Scientist: The target is enamine deaminase RidA from Rhodospirillales: MTIHNPDSIAAPVGAYVHGLETAPGARILHVSGQIGMAKDGTIPAGTKAQSELVWQNIAEILASAGMEISDIVKMTAYLLGPEDLADYGAARTAALAGHKPTSTLIFVAGLVKPELRVEVEVVAAKA

The starting minibinder is: QDETEEELEREYQEKKEDFQDFAEEIMWILEWMEAEAEKNAKDDGDDGEDAREKLEKLRKLMKKAERKAKEMEEILREEEERRRRAHQ

Folding the sequences together gives this model.
């Protein structure tokens, strides 16, 4: 992947890049938004436990396609508010393990279930 | 042995930098929201009172974010020390 951070705009503030260009012919995997739901359907309380499950689920989906976290090109995170940032961010940082994808973060009015605090969707690519 | 310790130190420094970057991003977001709330809190009406309440909550969240970052740095240091001892 090729990073594009043009000097003509403000530098990235956090653990992301402005653009990622994929190699020609790369396989592309679109991952549905993941919520903090375990295999048995339970949703743990709180942003920390939910965020950890979100990233575990993403890692499993990537592995099913022969991909890994470093293959993520784009991620979009949906949080309910600023109160979720610290716990979500810690889980995100641990999961990405130094990988810096393109990234969008949005505060939303709600998710489909009232106990949900976080949802993340990703796009991955592997040559 | 020396290569293993060098690898552990490099890995620790990379993880530490990752969490420092996370902390910087979170604080940047909260500081931006705080600045907007401070502007609105100067209004004498109901909108100003709502903004002052939001400002108090944001400042508590900023303290929480700082504590979380320190906790993660401590966890990383303890993990590095444990792994270093396991390789002795």
């Amino acid at each position: 992947m090729t990073i594009h951070n043009p000097d003509s705009i403000a530098a990235p503030v956090g653990a992301y890049v402005h653009g990622l260009e994929t190699a020609p012919g790369a396989r592309i995997l679109h991952v549905s938004g993941q919520i903090g739901m375990a295999k048995d359907g339970t949703i743990p309380a709180g942003t920390k436990a939910q965020s950890e499950l979100v990233w575990q689920n993403i890692a499993e989906i990537l592995a099913s396609a022969g991909m890994e976290i470093s293959d993520i090109v784009k991620m979009t995170a949906y949080l309910l508010g600023p109160e979720d940032l610290a716990d979500y961010g810690a889980a995100r940082t641990a999961a990405l393990a130094g990988h810096k994808p393109t990234s969008t973060l949005i505060f939303v009015a709600g998710l489909v279930k009232p106990e949900l605090r976080v949802e993340v969707e990703v796009v991955a690519a592997k040559a | 042995q020396d290569e293993t310790e060098e690898e552990l130190e490099r890995e620790y420094q990379e993880k530490k930098e990752d969490f420092q970057d996370f902390a910087e991003e979170i604080m940047w977001i909260l500081e931006w929201m705080e600045a907007e709330a401070e502007k609105n809190a100067k209004d004498d009406g109901d909108d100003g009172e709502d903004a002052r309440e939001k400002l108090e909550k944001l400042r508590k969240l900023m303290k929480k974010a700082e504590r979380k970052a320190k906790e993660m740095e401590e966890i990383l240091r303890e993990e590095e020390e444990r792994r270093r001892r396991a390789h002795q």

Colleague: All structures and effects on binding here come from computer prediction, not laboratory measurement.

Scientist: In the binder's first helix, Glu25 touches the target's Gly14 and hydrogen-bonds to the Ala15 backbone, while Leu30 rests against target Leu85. Is predicted binding impaired by E25Q with L30S?

Colleague: Yes, severely. The mutant has no reliable docking position. Serine may leave Leu85 without a hydrophobic partner, though either substitution could be responsible.

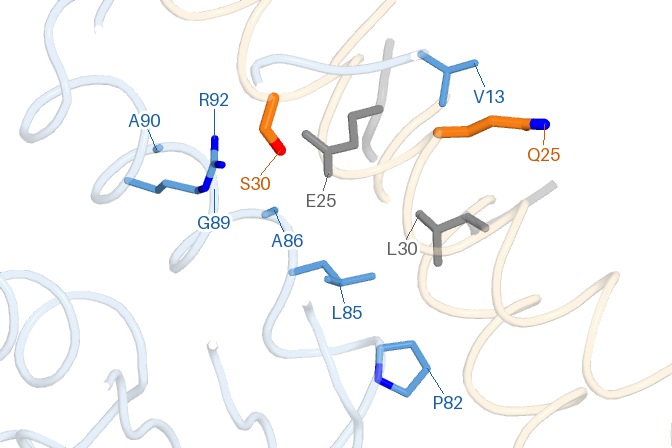
E25Q and L30S near target Val13 and Leu85, with old side chains gray, new ones orange and target residues blue. In every panel, a dashed line is a polar contact in that particular model; some don't hold up in repeat predictions, and the text doesn't count them.

Scientist: The binder's Trp28 contacts target Val13, and Leu61, in its second helix, contacts Pro82 and Glu83. Is the W28L, L61R mutant predicted to strengthen or weaken binding?

Colleague: To weaken it greatly. Again the placement is uncertain, so there are no dependable contacts to explain why.

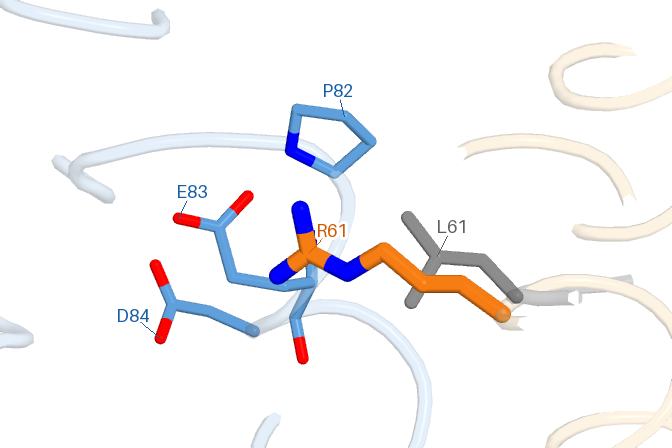
L61R, overlaid on the earlier design's pose, beside target Pro82, Glu83 and Asp84.

Scientist: Binder Asp18 hydrogen-bonds to the target's Gly98 backbone, and Phe19 lies against Ala90, Thr93 and Ala94. Does modelled binding survive D18Q and F19L intact?

Colleague: Yes, and it improves, making this the running best. Gln18 touches Leu96 and bonds to the backbones of Gly98 and His99, while Leu19 keeps only Thr93. The binder's Lys15 also reaches Ala97, and its Glu17 pairs with Lys100. A better fit along that target loop may explain the gain.

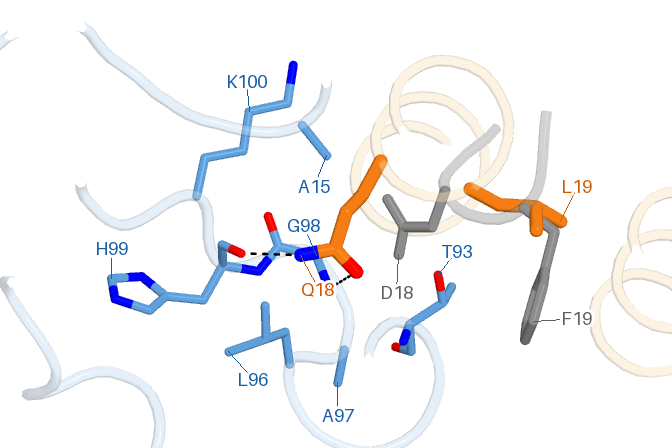
D18Q and F19L with target Thr93, Leu96, Gly98 and His99.

Scientist: Binder Glu17 has that salt bridge, and Glu25 now touches target Gly14 and Tyr16. Should E17A with E25L be avoided?

Colleague: Yes, predicted binding drops. Ala17 makes no lasting contact, and Leu25 trades Tyr16 for Val13. Removing both acids near a loop carrying Lys100 plausibly costs attraction.

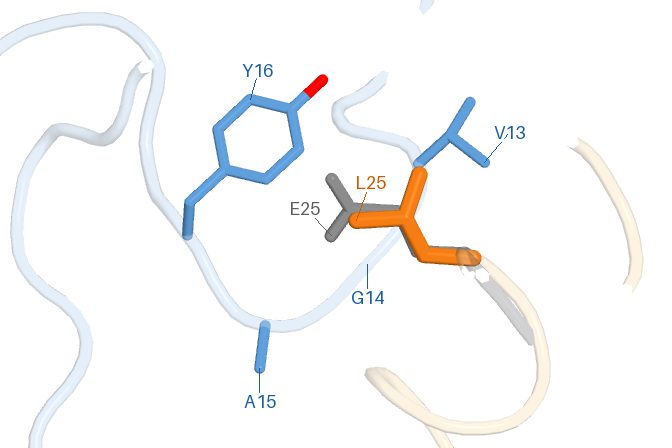
E25L beside target Val13, Gly14 and Tyr16.

Scientist: Binder Gln18 holds the target's Gly98 loop, and Phe22 sits among Ala15, Tyr88, Gly89 and Arg92. I'm curious whether Q18G with F22Y leaves the target bound more firmly than the running best does.

Colleague: No, about as firmly in the prediction, so it isn't kept. Gly18 gives up the hydrogen bonds, and Tyr22 loses Tyr88. Those bonds appear dispensable, unless the tyrosine compensates.

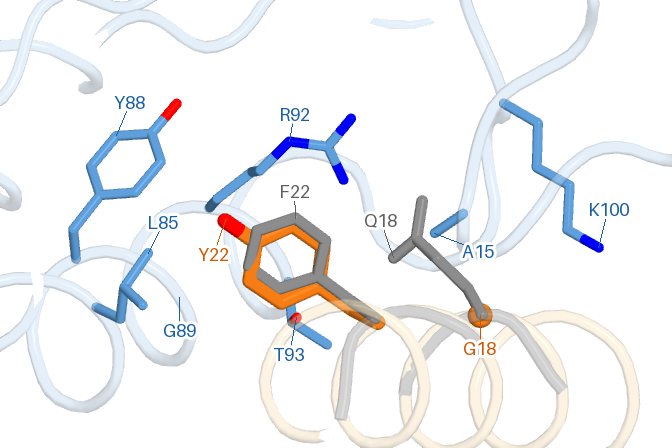
F22Y and Q18G near target Ala15, Tyr88, Arg92 and Lys100.

Scientist: Binder Ile26 meets target Leu85, and Trp28 meets Val13. Is computed binding impaired by I26Y and W28V?

Colleague: Yes, heavily. Tyr26 reaches Leu85 and Tyr88, but the binder's Phe22 loses Tyr88, and Val28 lets go of Val13. The tyrosine may crowd its neighbor, and valine is probably too short.

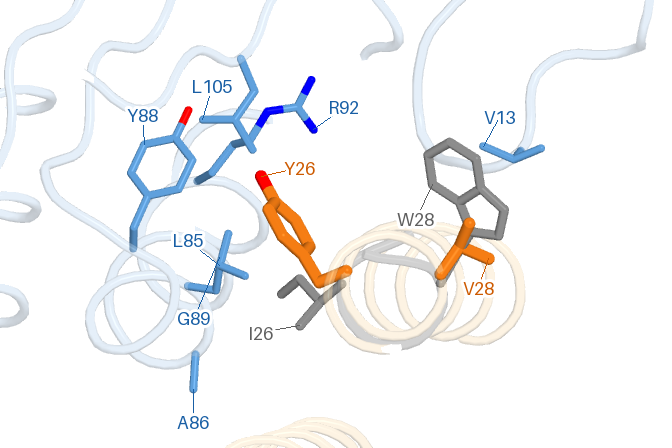
I26Y and W28V with target Val13, Leu85 and Tyr88.

Scientist: Binder Gln18 bonds to the target's Gly98 and His99, while Ala23 has no consistent partner. Is Q18N with A23F predicted to strengthen or weaken binding?

Colleague: To strengthen it, and this becomes the running best. Asn18 keeps the His99 bond, and Phe23 covers Gly89 and Ala90. Such small residues leave a flat patch of helix that suits a ring. That is the likelier source of the gain, though the substitutions come together.

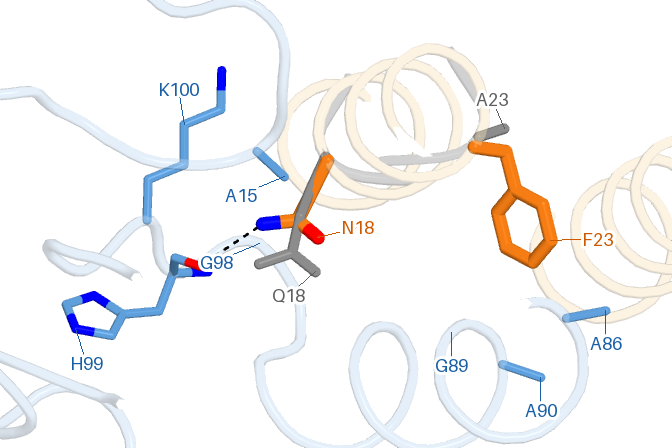
Q18N and A23F with target Gly89, Ala90, Gly98 and His99.

Scientist: In the binder's second helix, Ala65 grazes target Ala86, Lys68 pairs with Asp87 and touches Ala90, and Met72 also touches Ala90. Does predicted binding survive A65Q, K68T and M72Q intact?

Colleague: No, it weakens. Gln65 and Thr68 contact Ala86, and Gln72 bonds to the Ala90 backbone. However, the salt bridge from position 68 disappears and Phe23 leaves its patch, which probably outweighs those gains.

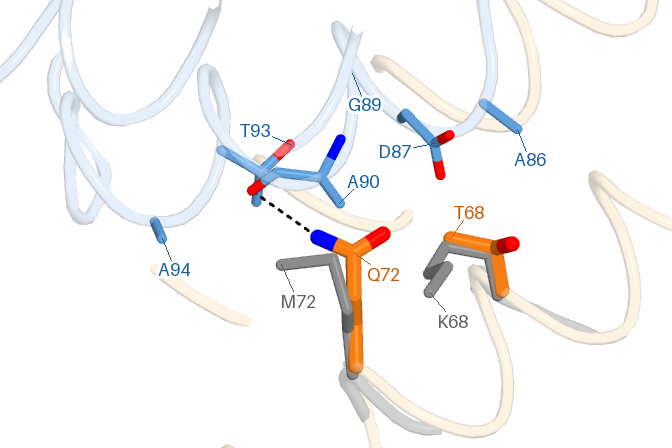
K68T and M72Q near target Ala86, Asp87 and Ala90.

Scientist: Binder Glu17 now only brushes target Lys100, Phe22 sits among Ala15, Tyr88, Gly89 and Arg92, and Ile29 contacts Leu85 and Phe107. Should E17K, F22L and I29S be avoided?

Colleague: As a set, yes, since modelled binding drops. Lys17 and Ser29 have no stable partners, and Leu22 keeps just Gly89 and Arg92. Lost hydrophobic contact is a likely cause.

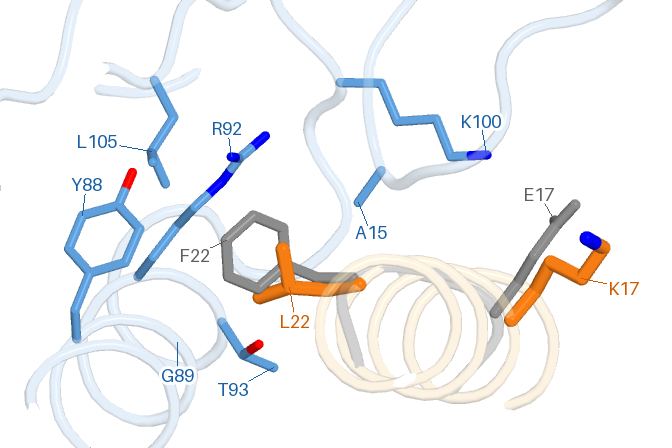
F22L and E17K near target Tyr88, Gly89, Arg92 and Lys100.

Scientist: Binder Asn18 bonds to target His99, Leu19 touches Thr93, and Trp32 has no regular contact. Do N18G, L19V and W32N leave the target bound more firmly than the running best does?

Colleague: Yes, more firmly by prediction, and this is the new running best. Gly18 skims Ala15 and Thr93, Val19 keeps Thr93, and Asn32 stays clear of the target. Phe22 gains Thr93, so smaller neighbors may let it settle in, but the contacts explain little else.

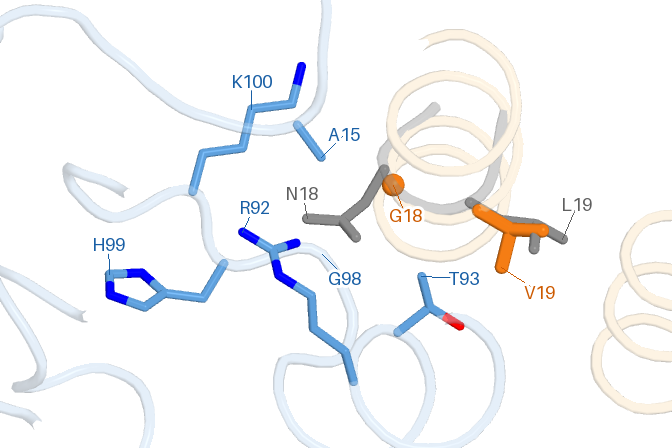
N18G and L19V near target Ala15, Thr93 and His99.

Scientist: Binder Phe22 now spans target Ala15, Tyr88, Gly89, Arg92 and Thr93. Glu25 touches Gly14 and Tyr16, and Met72 touches Ala90 and Ala94. Is predicted binding impaired by F22Y, E25D and M72V?

Colleague: Yes, sharply. Tyr22 loses Tyr88, Asp25 loses Tyr16, and Val72 loses Ala94. The Glu17 salt bridge and Trp28's contact with Val13 also go. Since F22Y appeared in a neutral mutant, I suspect the shortened side chains.

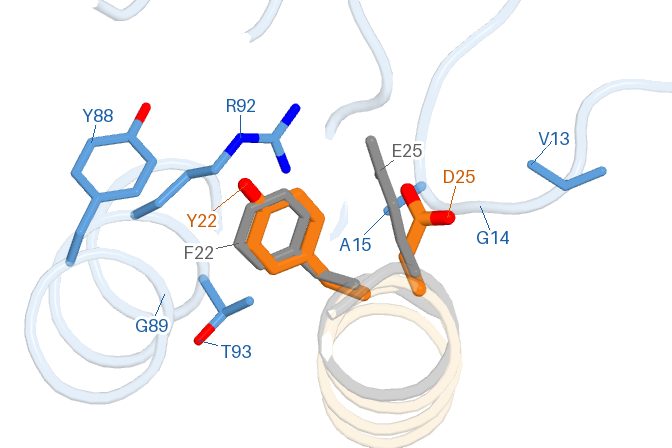
F22Y and E25D near target Gly14, Tyr88 and Arg92.

Scientist: Binder Lys15 touches target Ala97, Phe22 occupies its site by Tyr88, and Phe23 covers Gly89 and Ala90. Is the K15E, F22Y, F23N mutant predicted to strengthen or weaken binding?

Colleague: To weaken it. Glu15 keeps Ala97, and Tyr22 bonds to the Leu85 backbone but loses Ala15 and Tyr88. Asn23 falls out of contact, and uncovering that flat patch probably contributes.

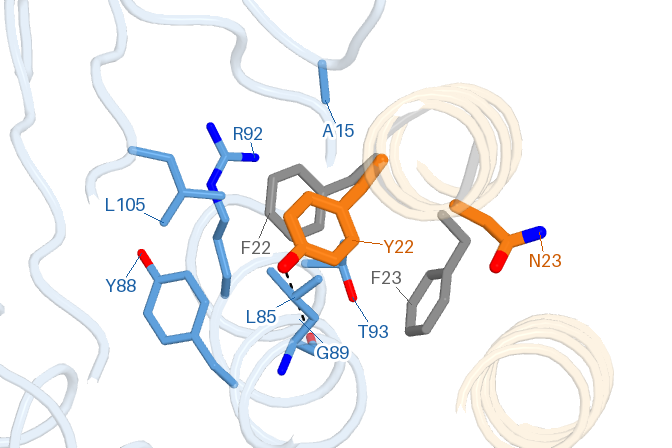
F22Y and F23N near target Leu85, Tyr88 and Gly89.

Scientist: Binder Trp28 rests against target Val13, and Leu61 against Pro82 and Glu83. Does computed binding survive W28M and L61Y intact?

Colleague: Yes, essentially intact, and the running best stays. Both new residues keep those partners, though Glu25 loses Tyr16 and Lys68 loses Ala90. Position 28 may need reach more than a ring, as the mutants with shorter leucine or valine fare badly.

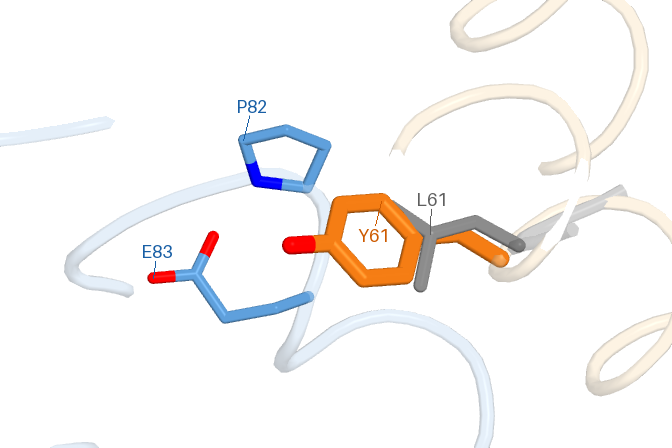
L61Y beside target Pro82 and Glu83.

Scientist: Binder Glu17 pairs with target Lys100, and Gly18 lightly touches Ala15 and Thr93. Should E17F with G18R be avoided?

Colleague: Yes, binding is expected to drop. Phe17 finds no partner. Arg18 bonds to the Gly98 backbone but brings positive charge close to Lys100, so repulsion likely replaces attraction.

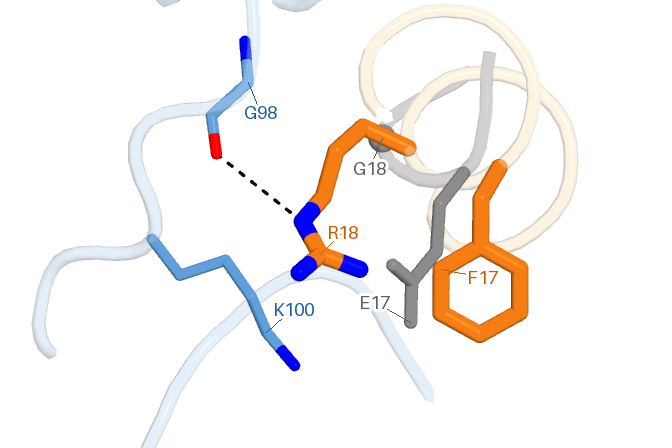
G18R and E17F with target Gly98 and Lys100.

Scientist: Binder Phe23 covers target Gly89 and Ala90, while Lys64 touches Ala86 and pairs with Asp87. I'd like your view on whether F23Y with K64N holds the target more firmly than the running best.

Colleague: No, less firmly in the model. Tyr23 slips off the patch, Asn64 loses the salt bridge, and Phe22 loses Ala15 and Thr93. The hydroxyl may fit poorly on that nonpolar surface, but the missing charge could matter as much.

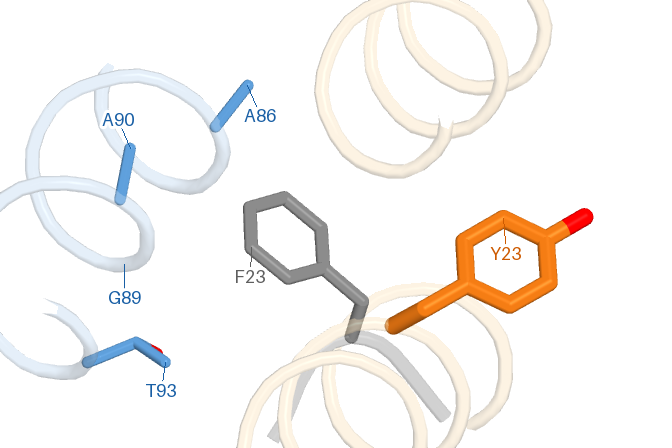
F23Y near target Ala86, Gly89 and Ala90.

Scientist: Besides Phe23 on that patch, the binder has Leu61 against target Pro82 and Glu83, and Lys68 against Ala86, Ala90 and Asp87. Is predicted binding impaired by F23L, L61V and K68R?

Colleague: Yes, it is. Val61 keeps its partners and Arg68 keeps the salt bridge, but Leu23 disengages, and Phe22 loses Ala15 and Tyr88. Hydrophobicity alone seems insufficient at position 23.

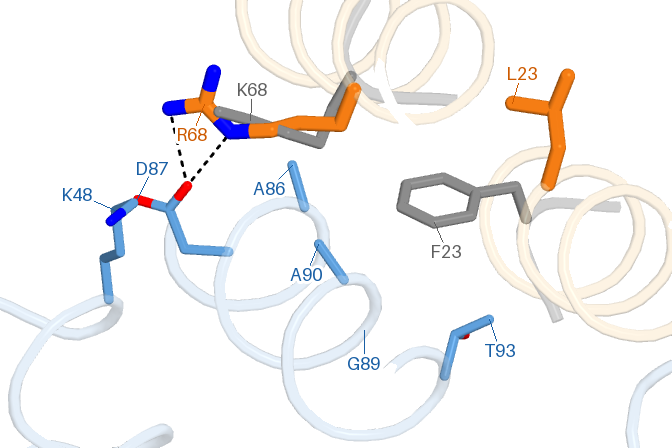
K68R and F23L near target Asp87, Gly89 and Ala90.

Scientist: Binder Val19 touches target Thr93, Glu25 touches Gly14 and Tyr16, and Lys68 pairs with Asp87. Are V19L, E25I and K68D predicted to strengthen or weaken binding?

Colleague: To weaken it. Leu19 keeps Thr93, and Ile25 adds Val13, but Asp68 puts a negative charge beside Asp87. That repulsion is the most evident explanation.

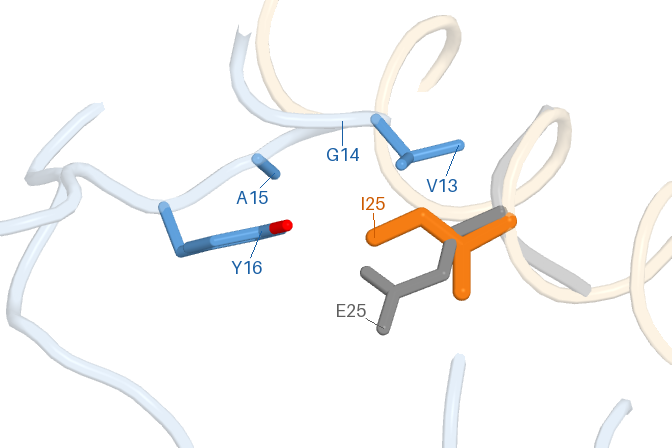
E25I with target Val13, Gly14 and Tyr16.

Scientist: Which design is best overall?

Colleague: The one carrying D18G, F19V, A23F and W32N relative to the start. It is predicted to bind far better, with a confidently modelled interface: QDETEEELEREYQEKKEGVQDFFEEIMWILENMEAEAEKNAKDDGDDGEDAREKLEKLRKLMKKAERKAKEMEEILREEEERRRRAHQ

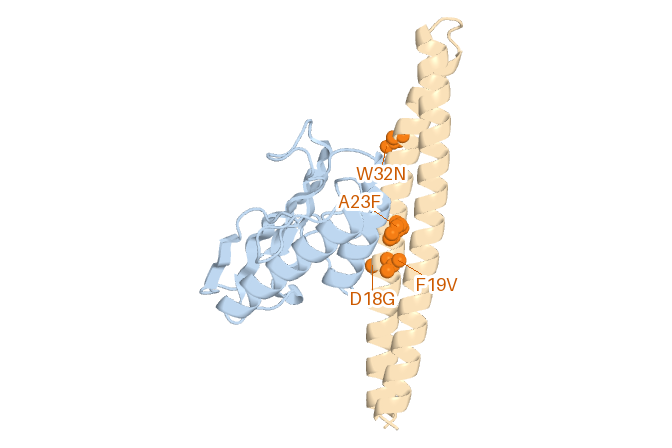
The final complex, with the target pale blue, the binder pale orange and side chains differing from the start as orange spheres.

Scientist: What does this target want from a binder?

Colleague: The predictions favor hydrophobic cover along the target helix from Pro82 to Ala94. The binder's Phe22 fits beside Tyr88 and Arg92, and Phe23 lies over Gly89 and Ala90. Ile26, Ile29 and Leu30 surround Leu85, while Met33, Leu58 and Leu61 meet Pro82, and Met72 reaches Ala90 and Ala94. They also favor a long nonpolar side chain at 28 for Val13, and small residues work at 18 and 19.

Around that core, the favored binder has Glu17 and Asp21 facing target Lys100, Lys64 and Lys68 facing Asp87, and Glu25 against Gly14 and Tyr16. The predictions argue against like charges near Lys100 or Asp87, replacing Phe23, and shortening the hydrophobic side chains at 22 and 28 to 30. Every mutant changes several residues, so these single-position preferences remain inferences.